# Side-chain changes in a minibinder against a DUF4936 family protein

The target is a DUF4936 family protein from Pseudomonadota, or possibly one domain of it.

Target sequence: MSDHLYVYFKVPDDRAAEALPHWHRWMETVAEATGVGGTLMRRPETRAGLQTWMECYADVPPAFDAALDGLWRQSGLTQWISGERMSERFVDLDVL

Starting binder sequence: NSSRRNRRVLFAPVRVIDDHKSVRVLVRMEDRDTGEDVFEFVDFPIELPEDVVITATIDGGNIIYTIDGETQIVVTPNGDVYIRPAADAQ

In silico complex, binder last:
């Protein structure tokens, strides 16, 4: 059993290409500071001119959320997001 | 339109949300046409007790979440998700 953290938000479709390198750099910064590497993915469809992006972090320690939030507040990346940045923890059940 | 989905589920964890009033499935998939990893949330309104037990099995390529032995959420290999009553058998 492990905890996964999923962080999702909206990015305007017409700015997504410009934002993407900033997110690659952001997630590298997170990995360097915390030891937790993440992946970035999106919903398959754009809705109302917005893409939905998700940062995915596997096997996160208990303090990870606070560390991520601290790094995020210093990142300046809120300018690229429309609306809120949402976080959810899922416990990964062993299916076999 | 279901024939337009060319996706393969990578995994699909579940979470009790909304103060035990819903179950959320996060479906992570590979889009075989583009090679991208994509996701969807699928939520089912269902009132659950505080001590709910969810177990996971695989049957016929489907991931099956059994909730308190009463209800099942089924995730198919192509990313369809639905809810059904559990059979009384094992």
């Amino acid at each position: 059993m492990s905890d996964h953290l999923y962080v999702y938000f909206k990015v305007p479709d017409d700015r997504a290409a410009e934002a993407l390198p900033h997110w690659h750099r952001w997630m590298e910064t997170v990995a360097e500071a915390t030891g937790v590497g993440g992946t970035l993915m999106r919903r398959p469809e754009t809705r109302a001119g917005l893409q939905t992006w998700m940062e995915c972090y596997a096997d996160v320690p208990p303090a990870f959320d606070a560390a991520l939030d601290g790094l995020w507040r210093q990142s300046g990346l809120t300018q690229w997001i429309s609306g809120e940045r949402m976080s959810e923890r899922f416990v990964d059940l062993d299916v076999l | 339109n279901s024939s337009r989905r060319n996706r393969r589920v990578l995994f699909a964890p579940v979470r009790v949300i909304d103060d035990h009033k819903s179950v959320r499935v996060l479906v992570r998939m590979e889009d075989r046409d583009t090679g991208e990893d994509v996701f969807e949330f699928v939520d089912f309104p269902i009132e659950l007790p505080e001590d709910v037990v969810i177990t996971a099995t695989i049957d016929g390529g489907n991931i099956i979440y059994t909730i308190d032995g009463e209800t099942q959420i089924v995730v198919t290999p192509n990313g369809d998700v639905y809810i059904r009553p559990a059979a009384d058998a094992q």

All structures and binding effects here are computed predictions that only experiments could confirm.

## 1. Binder positions 26 and 41

Mutating leucine 26 to tryptophan and phenylalanine 41 to tyrosine gives a far poorer predicted binder than the starting design, which remains the baseline. Originally, Leu26 rests against the target's Tyr6, Met54 and Phe90, while Phe41 meets target Tyr8. The candidate cannot be placed reliably on the target, so its contacts are unknown. Both side chains grow and may crowd a closely fitted surface.

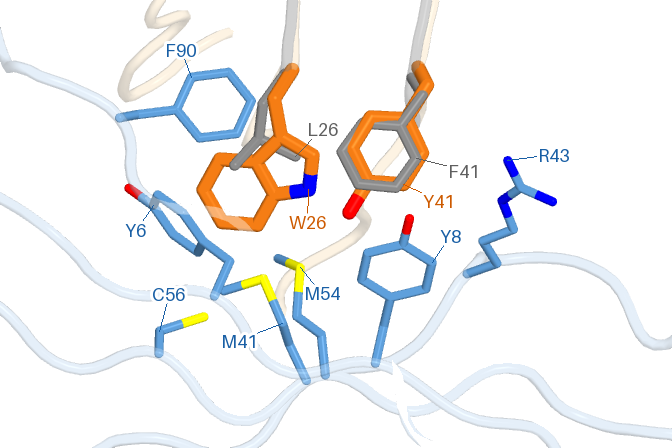
Leucine 26 to tryptophan and phenylalanine 41 to tyrosine, overlaid on the earlier pose, with old side chains gray, new ones orange and target residues, including Tyr6, Tyr8, Met54 and Phe90, blue. The close-ups each come from a single predicted structure, whose polar contacts are dashed; some don't hold up in repeat predictions, and the text doesn't count them.

## 2. Binder positions 40 and 65

This candidate changes glutamate 40 to isoleucine and tyrosine 65 to phenylalanine. It is a much poorer predicted binder and is set aside. In the baseline, Glu40 forms a salt bridge with target Arg43 and touches Pro44, while Tyr65 lies against target Leu93. No dependable complex emerges for the candidate. Isoleucine cannot pair with a charge, a plausible cost, but removing the hydroxyl at position 65 could also matter.

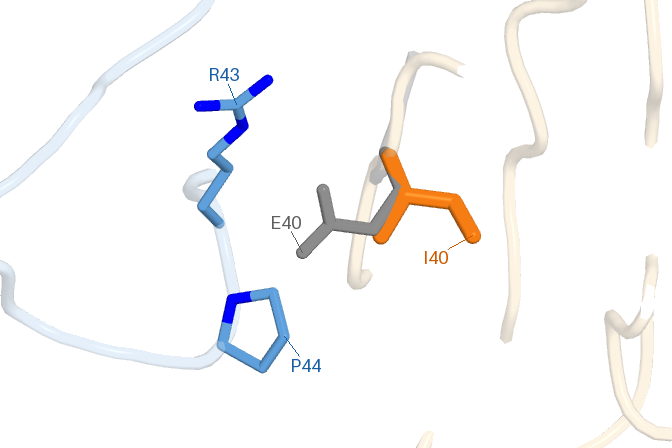
Glutamate 40 to isoleucine, overlaid on the earlier pose beside target Arg43 and Pro44.

## 3. Binder positions 28 and 65

Arginine 28 to glutamine, together with tyrosine 65 to phenylalanine, makes a far poorer predicted binder, and the baseline stands. Arg28 lies along the target's Tyr6, Met41 and Cys56. The shorter, polar glutamine might cover this largely nonpolar patch less well, although the candidate's placement is uncertain and the two mutations cannot be judged separately.

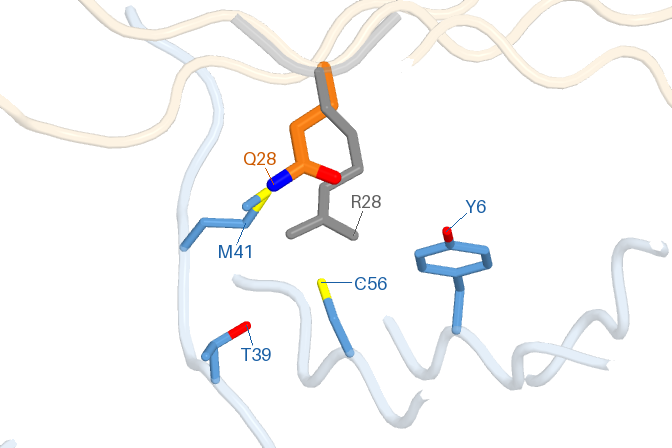
Arginine 28 to glutamine, superimposed on the earlier pose near target Tyr6, Met41 and Cys56.

## 4. Binder position 28

With arginine 28 to leucine as its only mutation, the candidate is a much poorer predicted binder and is dropped. Leucine looks chemically suited to the target's Tyr6, Met41 and Cys56, which Arg28 contacts, yet the prediction settles on no trustworthy arrangement. The baseline contacts do not explain a loss this large.

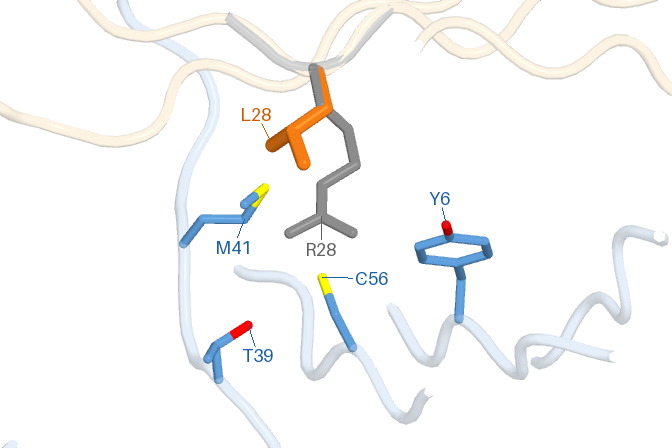
Arginine 28 to leucine, overlaid on the earlier pose with target Tyr6, Thr39, Met41 and Cys56.

## 5. Binder positions 7 and 11

Changing arginine 7 to tyrosine and phenylalanine 11 to arginine, both in the first strand, yields a better predicted binder. Tyr7 touches target Pro44, as the arginine does. Phe11 only grazes the target's His4 and Tyr6, whereas Arg11 forms a salt bridge with target Asp92.

Elsewhere, binder Pro13 and Ile63 reach target Asp92 and Leu96, respectively, and binder Arg24 loses its packing against target Glu88. The new charge pair is a plausible source of the gain, though neither mutation is tested alone. Both enter the baseline.

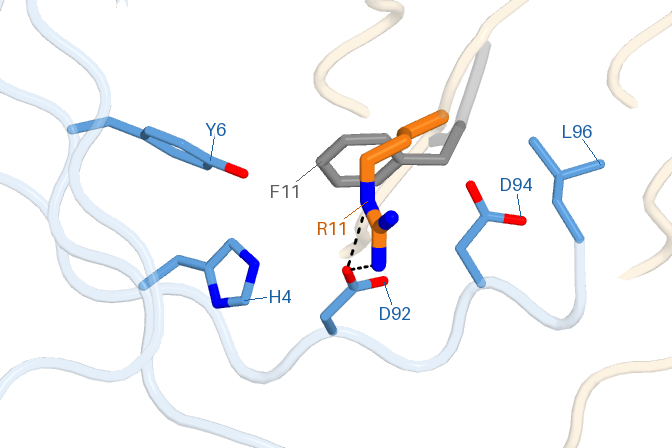
Phenylalanine 11 to arginine, with target His4, Tyr6, Asp92 and Asp94.

## 6. Binder positions 41 and 56

The candidate carrying phenylalanine 41 to tyrosine and alanine 56 to glycine is a far poorer predicted binder, so neither mutation is kept. In the baseline, Phe41 meets target Tyr8 and Ala56 meets target Leu93. Without a reliable model of the new complex, the causes are conjecture: the added hydroxyl may be hard to bury, and glycine removes a methyl group and tends to destabilize strands.

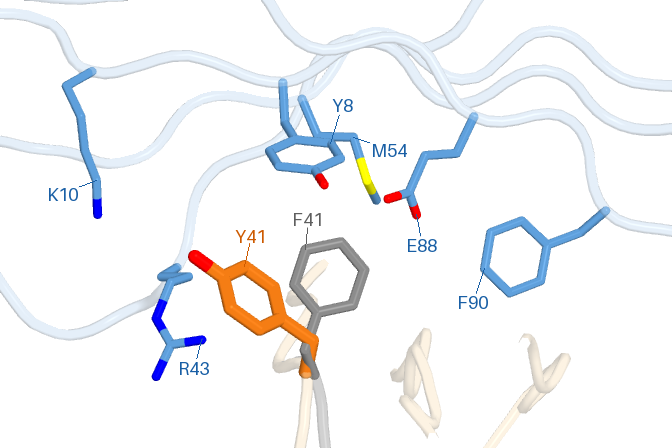
Phenylalanine 41 to tyrosine, with target Tyr8, Arg43, Met54 and Phe90.

## 7. Binder positions 14 and 28

Valine 14 to isoleucine and arginine 28 to leucine together give a better predicted binder, which becomes the baseline. Ile14, like valine, only brushes the target around Phe90 and Leu93. Arg28 contacts target Met41 and Cys56, whereas Leu28 contacts target Tyr6 and Met41, suitable neighbors for a hydrocarbon side chain. Binder Pro13, Ala56 and Ile63 lose their respective contacts with target Asp92, Leu93 and Leu96.

The same leucine is strongly unfavorable in candidate 4. Its effect therefore appears to depend on context, whether Ile14, the inherited Tyr7 and Arg11, or some combination.

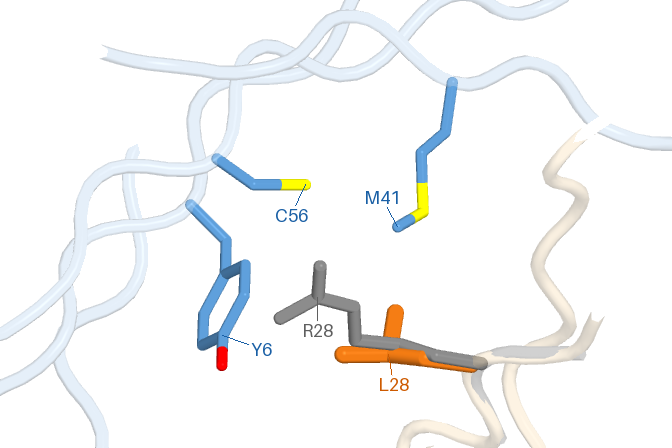
Arginine 28 to leucine, with target Tyr6, Met41 and Cys56.

## 8. Binder positions 7 and 38

Mutating tyrosine 7 to phenylalanine and valine 38 to glutamate produces a poorer predicted binder, leaving the baseline unchanged. Both original residues touch target Pro44. Glu38 still does, but Phe7 has no lasting contact. Binder Phe39 also loses its backbone hydrogen bond with target Arg42, and binder Glu36 and Glu40 lose their packing against target Arg42 and Pro44, respectively. This suggests that the pair of mutations loosens the fit of the binder's fourth strand.

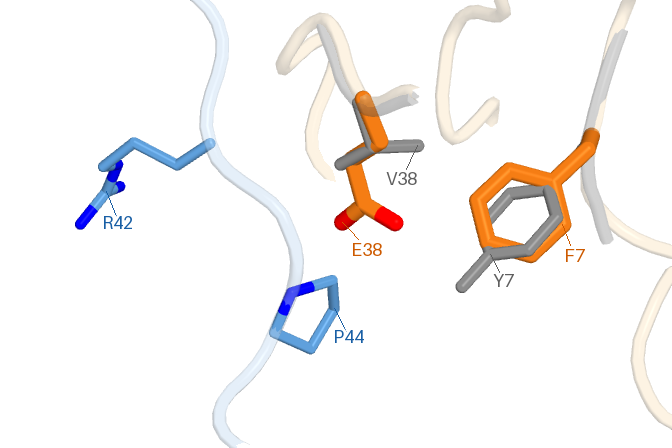
Valine 38 to glutamate and tyrosine 7 to phenylalanine, beside target Arg42 and Pro44.

## 9. Binder positions 15 and 39

Here the mutations are arginine 15 to tyrosine and phenylalanine 39 to aspartate. The result is a much poorer predicted binder and is not retained. Arg15 pairs with the target's Glu88, hydrogen-bonds to its Arg89 backbone and leans on its Phe90. Binder Phe39 nestles among target Met41, Arg42, Arg43, Thr52 and Met54.

The candidate has no well-defined binding arrangement. Tyrosine forfeits the salt bridge, and aspartate puts a small, charged group in place of a well-packed ring, so either could be damaging.

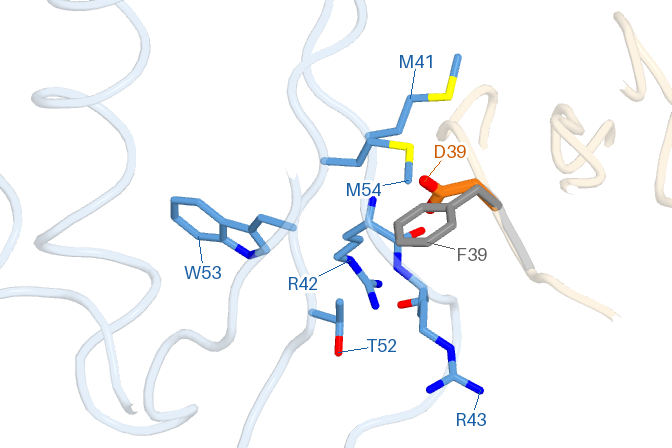
Phenylalanine 39 to aspartate, laid over the earlier pose among target Met41, Arg42, Arg43, Thr52 and Met54.

## 10. Binder positions 37 and 83

With aspartate 37 to leucine and isoleucine 83 to leucine, the candidate is a better predicted binder, and both mutations carry forward. Leu37 keeps aspartate's contact with target Met41 and adds a backbone hydrogen bond with target Arg42. Leucine suits both a methionine neighbor and a strand conformation better than aspartate, which may help align the backbones. Position 83 makes no persistent target contact in either form, though an indirect contribution remains possible.

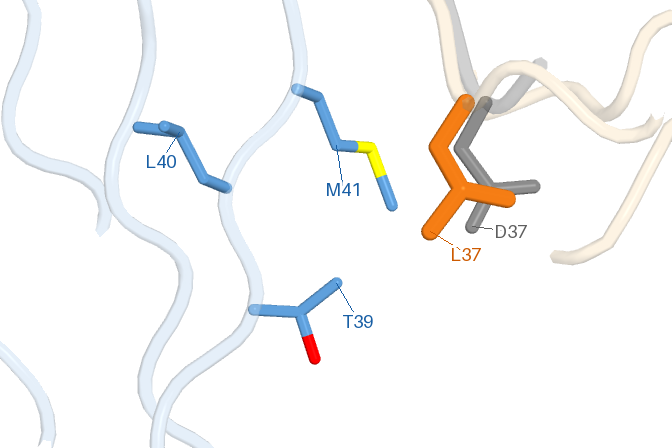
Aspartate 37 to leucine, alongside target Thr39, Leu40 and Met41.

## 11. Binder positions 26 and 41

Leucine 26 to valine combined with phenylalanine 41 to glycine makes a far poorer predicted binder, and the baseline holds. Val26 retains the target's Tyr6 and Phe90 but no longer reaches its Met54. Gly41 gives up the ring's contacts with target Tyr8 and Met54 and merely skims Arg43. Binder Leu28 also loses target Tyr6.

New contacts elsewhere, including a backbone hydrogen bond between binder Ile14 and target Val91, apparently cannot compensate for the thinner hydrophobic packing.

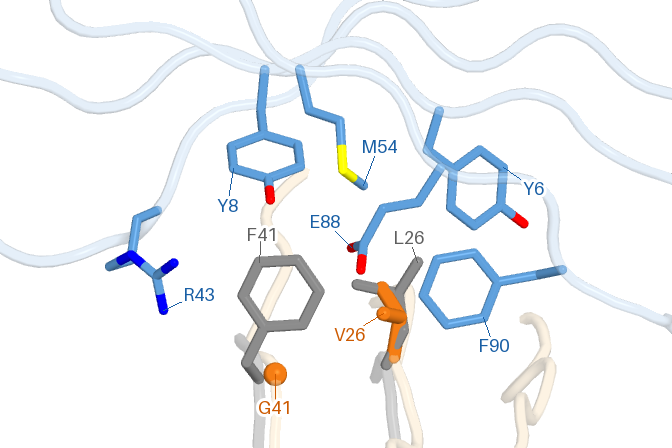
Leucine 26 to valine and phenylalanine 41 to glycine, with target Tyr6, Tyr8, Met54 and Phe90.

## 12. Binder positions 24 and 37

This candidate changes arginine 24 to lysine and leucine 37 to phenylalanine, and it is a much poorer predicted binder. Lys24 preserves the salt bridge with target Glu88 but loses arginine's contact with target Phe90. Phe37 keeps leucine's interactions and adds target Thr39, while binder Arg15 loses its hydrogen bond to the target's Arg89 backbone.

Arginine's flat guanidinium group may provide packing that lysine cannot, although the bulkier Phe37 could share responsibility. Neither mutation is kept.

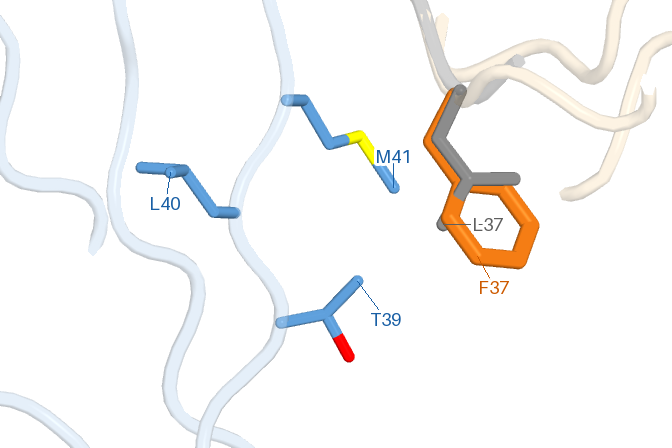
Leucine 37 to phenylalanine, alongside target Thr39, Leu40 and Met41.

## 13. Binder positions 13 and 36

Proline 13 to leucine with glutamate 36 to alanine gives a comparable predicted binder, so the baseline stays. Pro13 sits in a loop against target Tyr6 and Phe90, and leucine extends that reach to target His4 and Asp92. Binder Phe41 also picks up target Phe90, but Ala36 gives up glutamate's salt bridge with target Arg42. The gains and loss may cancel, or each may matter little.

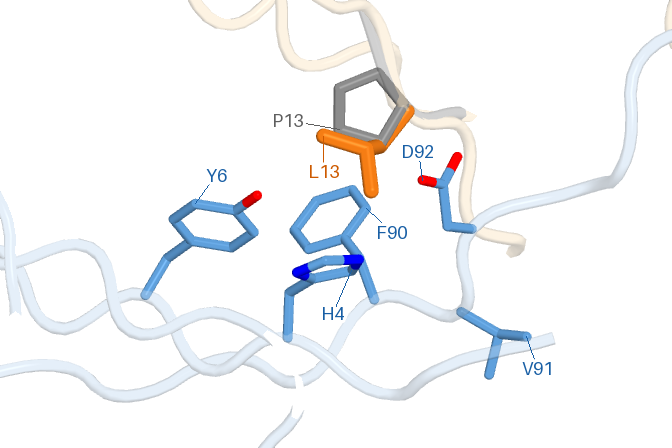
Proline 13 to leucine, with target His4, Tyr6, Phe90 and Asp92.

## 14. Binder position 38

The single mutation valine 38 to leucine yields a better predicted binder and joins the baseline. Valine touches target Pro44, while the longer leucine contacts both Pro44 and Arg42 of the target. Binder Thr55 gains target Leu96, and binder Glu40 loses target Pro44. Here the benefit belongs to one mutation, plausibly because extra nonpolar reach improves packing beside the paired backbones.

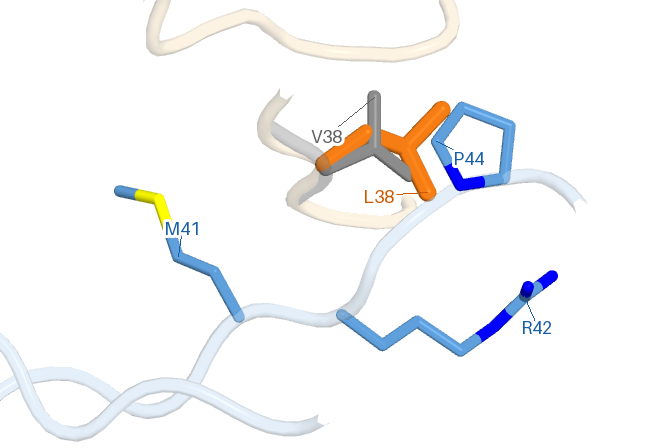
Valine 38 to leucine, next to target Met41, Arg42 and Pro44.

## 15. Binder positions 24 and 29

Changing arginine 24 to tyrosine and methionine 29 to isoleucine makes a far poorer predicted binder, which is set aside. Tyr24 still meets target Phe90 but loses the packing and salt bridge with target Glu88. Ile29 lacks methionine's faint contact with target Pro44. Binder Glu40 and Phe41 also lose their packing against target Arg43 and Met54, respectively.

Alongside candidate 12, this suggests that position 24 needs both charge and packing, although each candidate carries a second mutation.

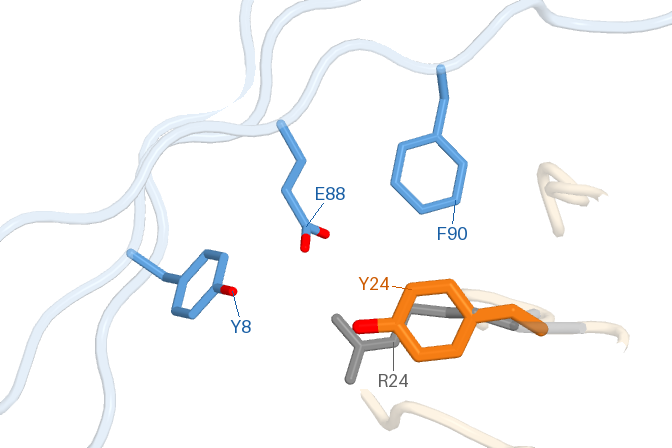
Arginine 24 to tyrosine, with target Tyr8, Glu88 and Phe90.

## 16. Binder positions 13 and 41

The candidate with proline 13 to serine and phenylalanine 41 to leucine is a poorer predicted binder and does not replace the baseline. Ser13 keeps target Phe90 and hydrogen-bonds to target Asp92, but loses target Tyr6. Leu41 keeps target Tyr8 and adds a backbone hydrogen bond to target Arg43, but loses target Met54. Binder Arg11 gains a contact with target His4. The lost nonpolar packing may outweigh these additions.

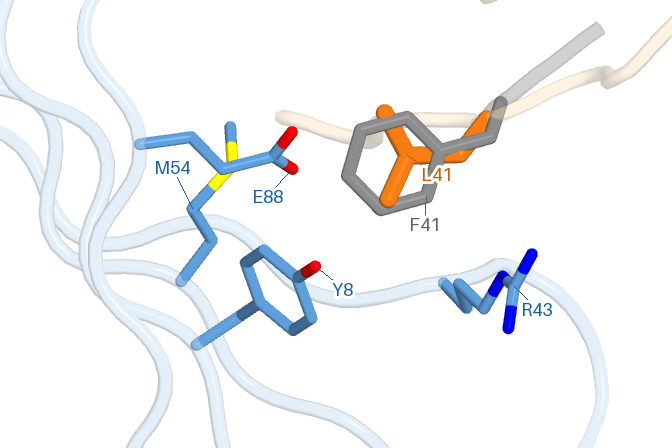
Phenylalanine 41 to leucine, with target Tyr8, Arg43, Met54 and Glu88.

## What the target wants from a binder

Candidate 14 is the best design overall and a far better predicted binder than the start. It carries Tyr7, Arg11, Ile14, Leu28, Leu37, Leu38 and Leu83.

Final binder sequence: NSSRRNYRVLRAPIRVIDDHKSVRVLVLMEDRDTGELLFEFVDFPIELPEDVVITATIDGGNIIYTIDGETQIVVTPNGDVYLRPAADAQ

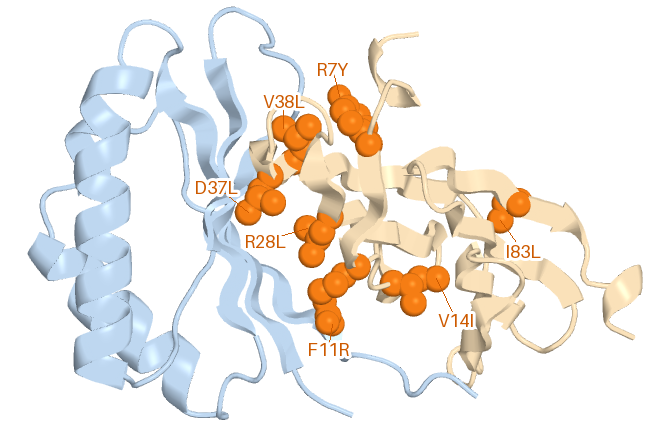
The whole final complex, with the target pale blue, the binder pale orange and side chains that differ from the start as orange spheres.

The predictions favor a closely fitted hydrophobic center, with binder Leu26, Phe39 and Phe41 covering the target's Tyr6, Tyr8, Met41, Met54 and Phe90. Binder Leu28 joins this patch, but only in a suitable sequence context. Along the fourth strand, they favor leucines at binder positions 37 and 38, with the backbones of Leu37 and Phe39 bonded to target Arg42. Binder Ile54, Thr55, Ala56, Ile58 and Tyr65 supply a largely nonpolar surface for the target's Leu93, Val95 and Leu96.

Around this center, the favored design matches charges. Binder Arg11 pairs with target Asp92, and binder Glu40 with target Arg43 and Arg47. Binder Arg15 and Arg24 both pair with target Glu88 while resting on target Phe90. The salt bridge from binder Glu36 appears more dispensable, at least alongside Leu13.

Most of the evidence comes from paired mutations, so advice on individual positions is tentative. Within that limit, the predictions favor avoiding size changes at binder positions 26 and 41, acidic side chains at 37 through 39, and replacements at 15, 24 or 40 that sacrifice either charge pairing or packing.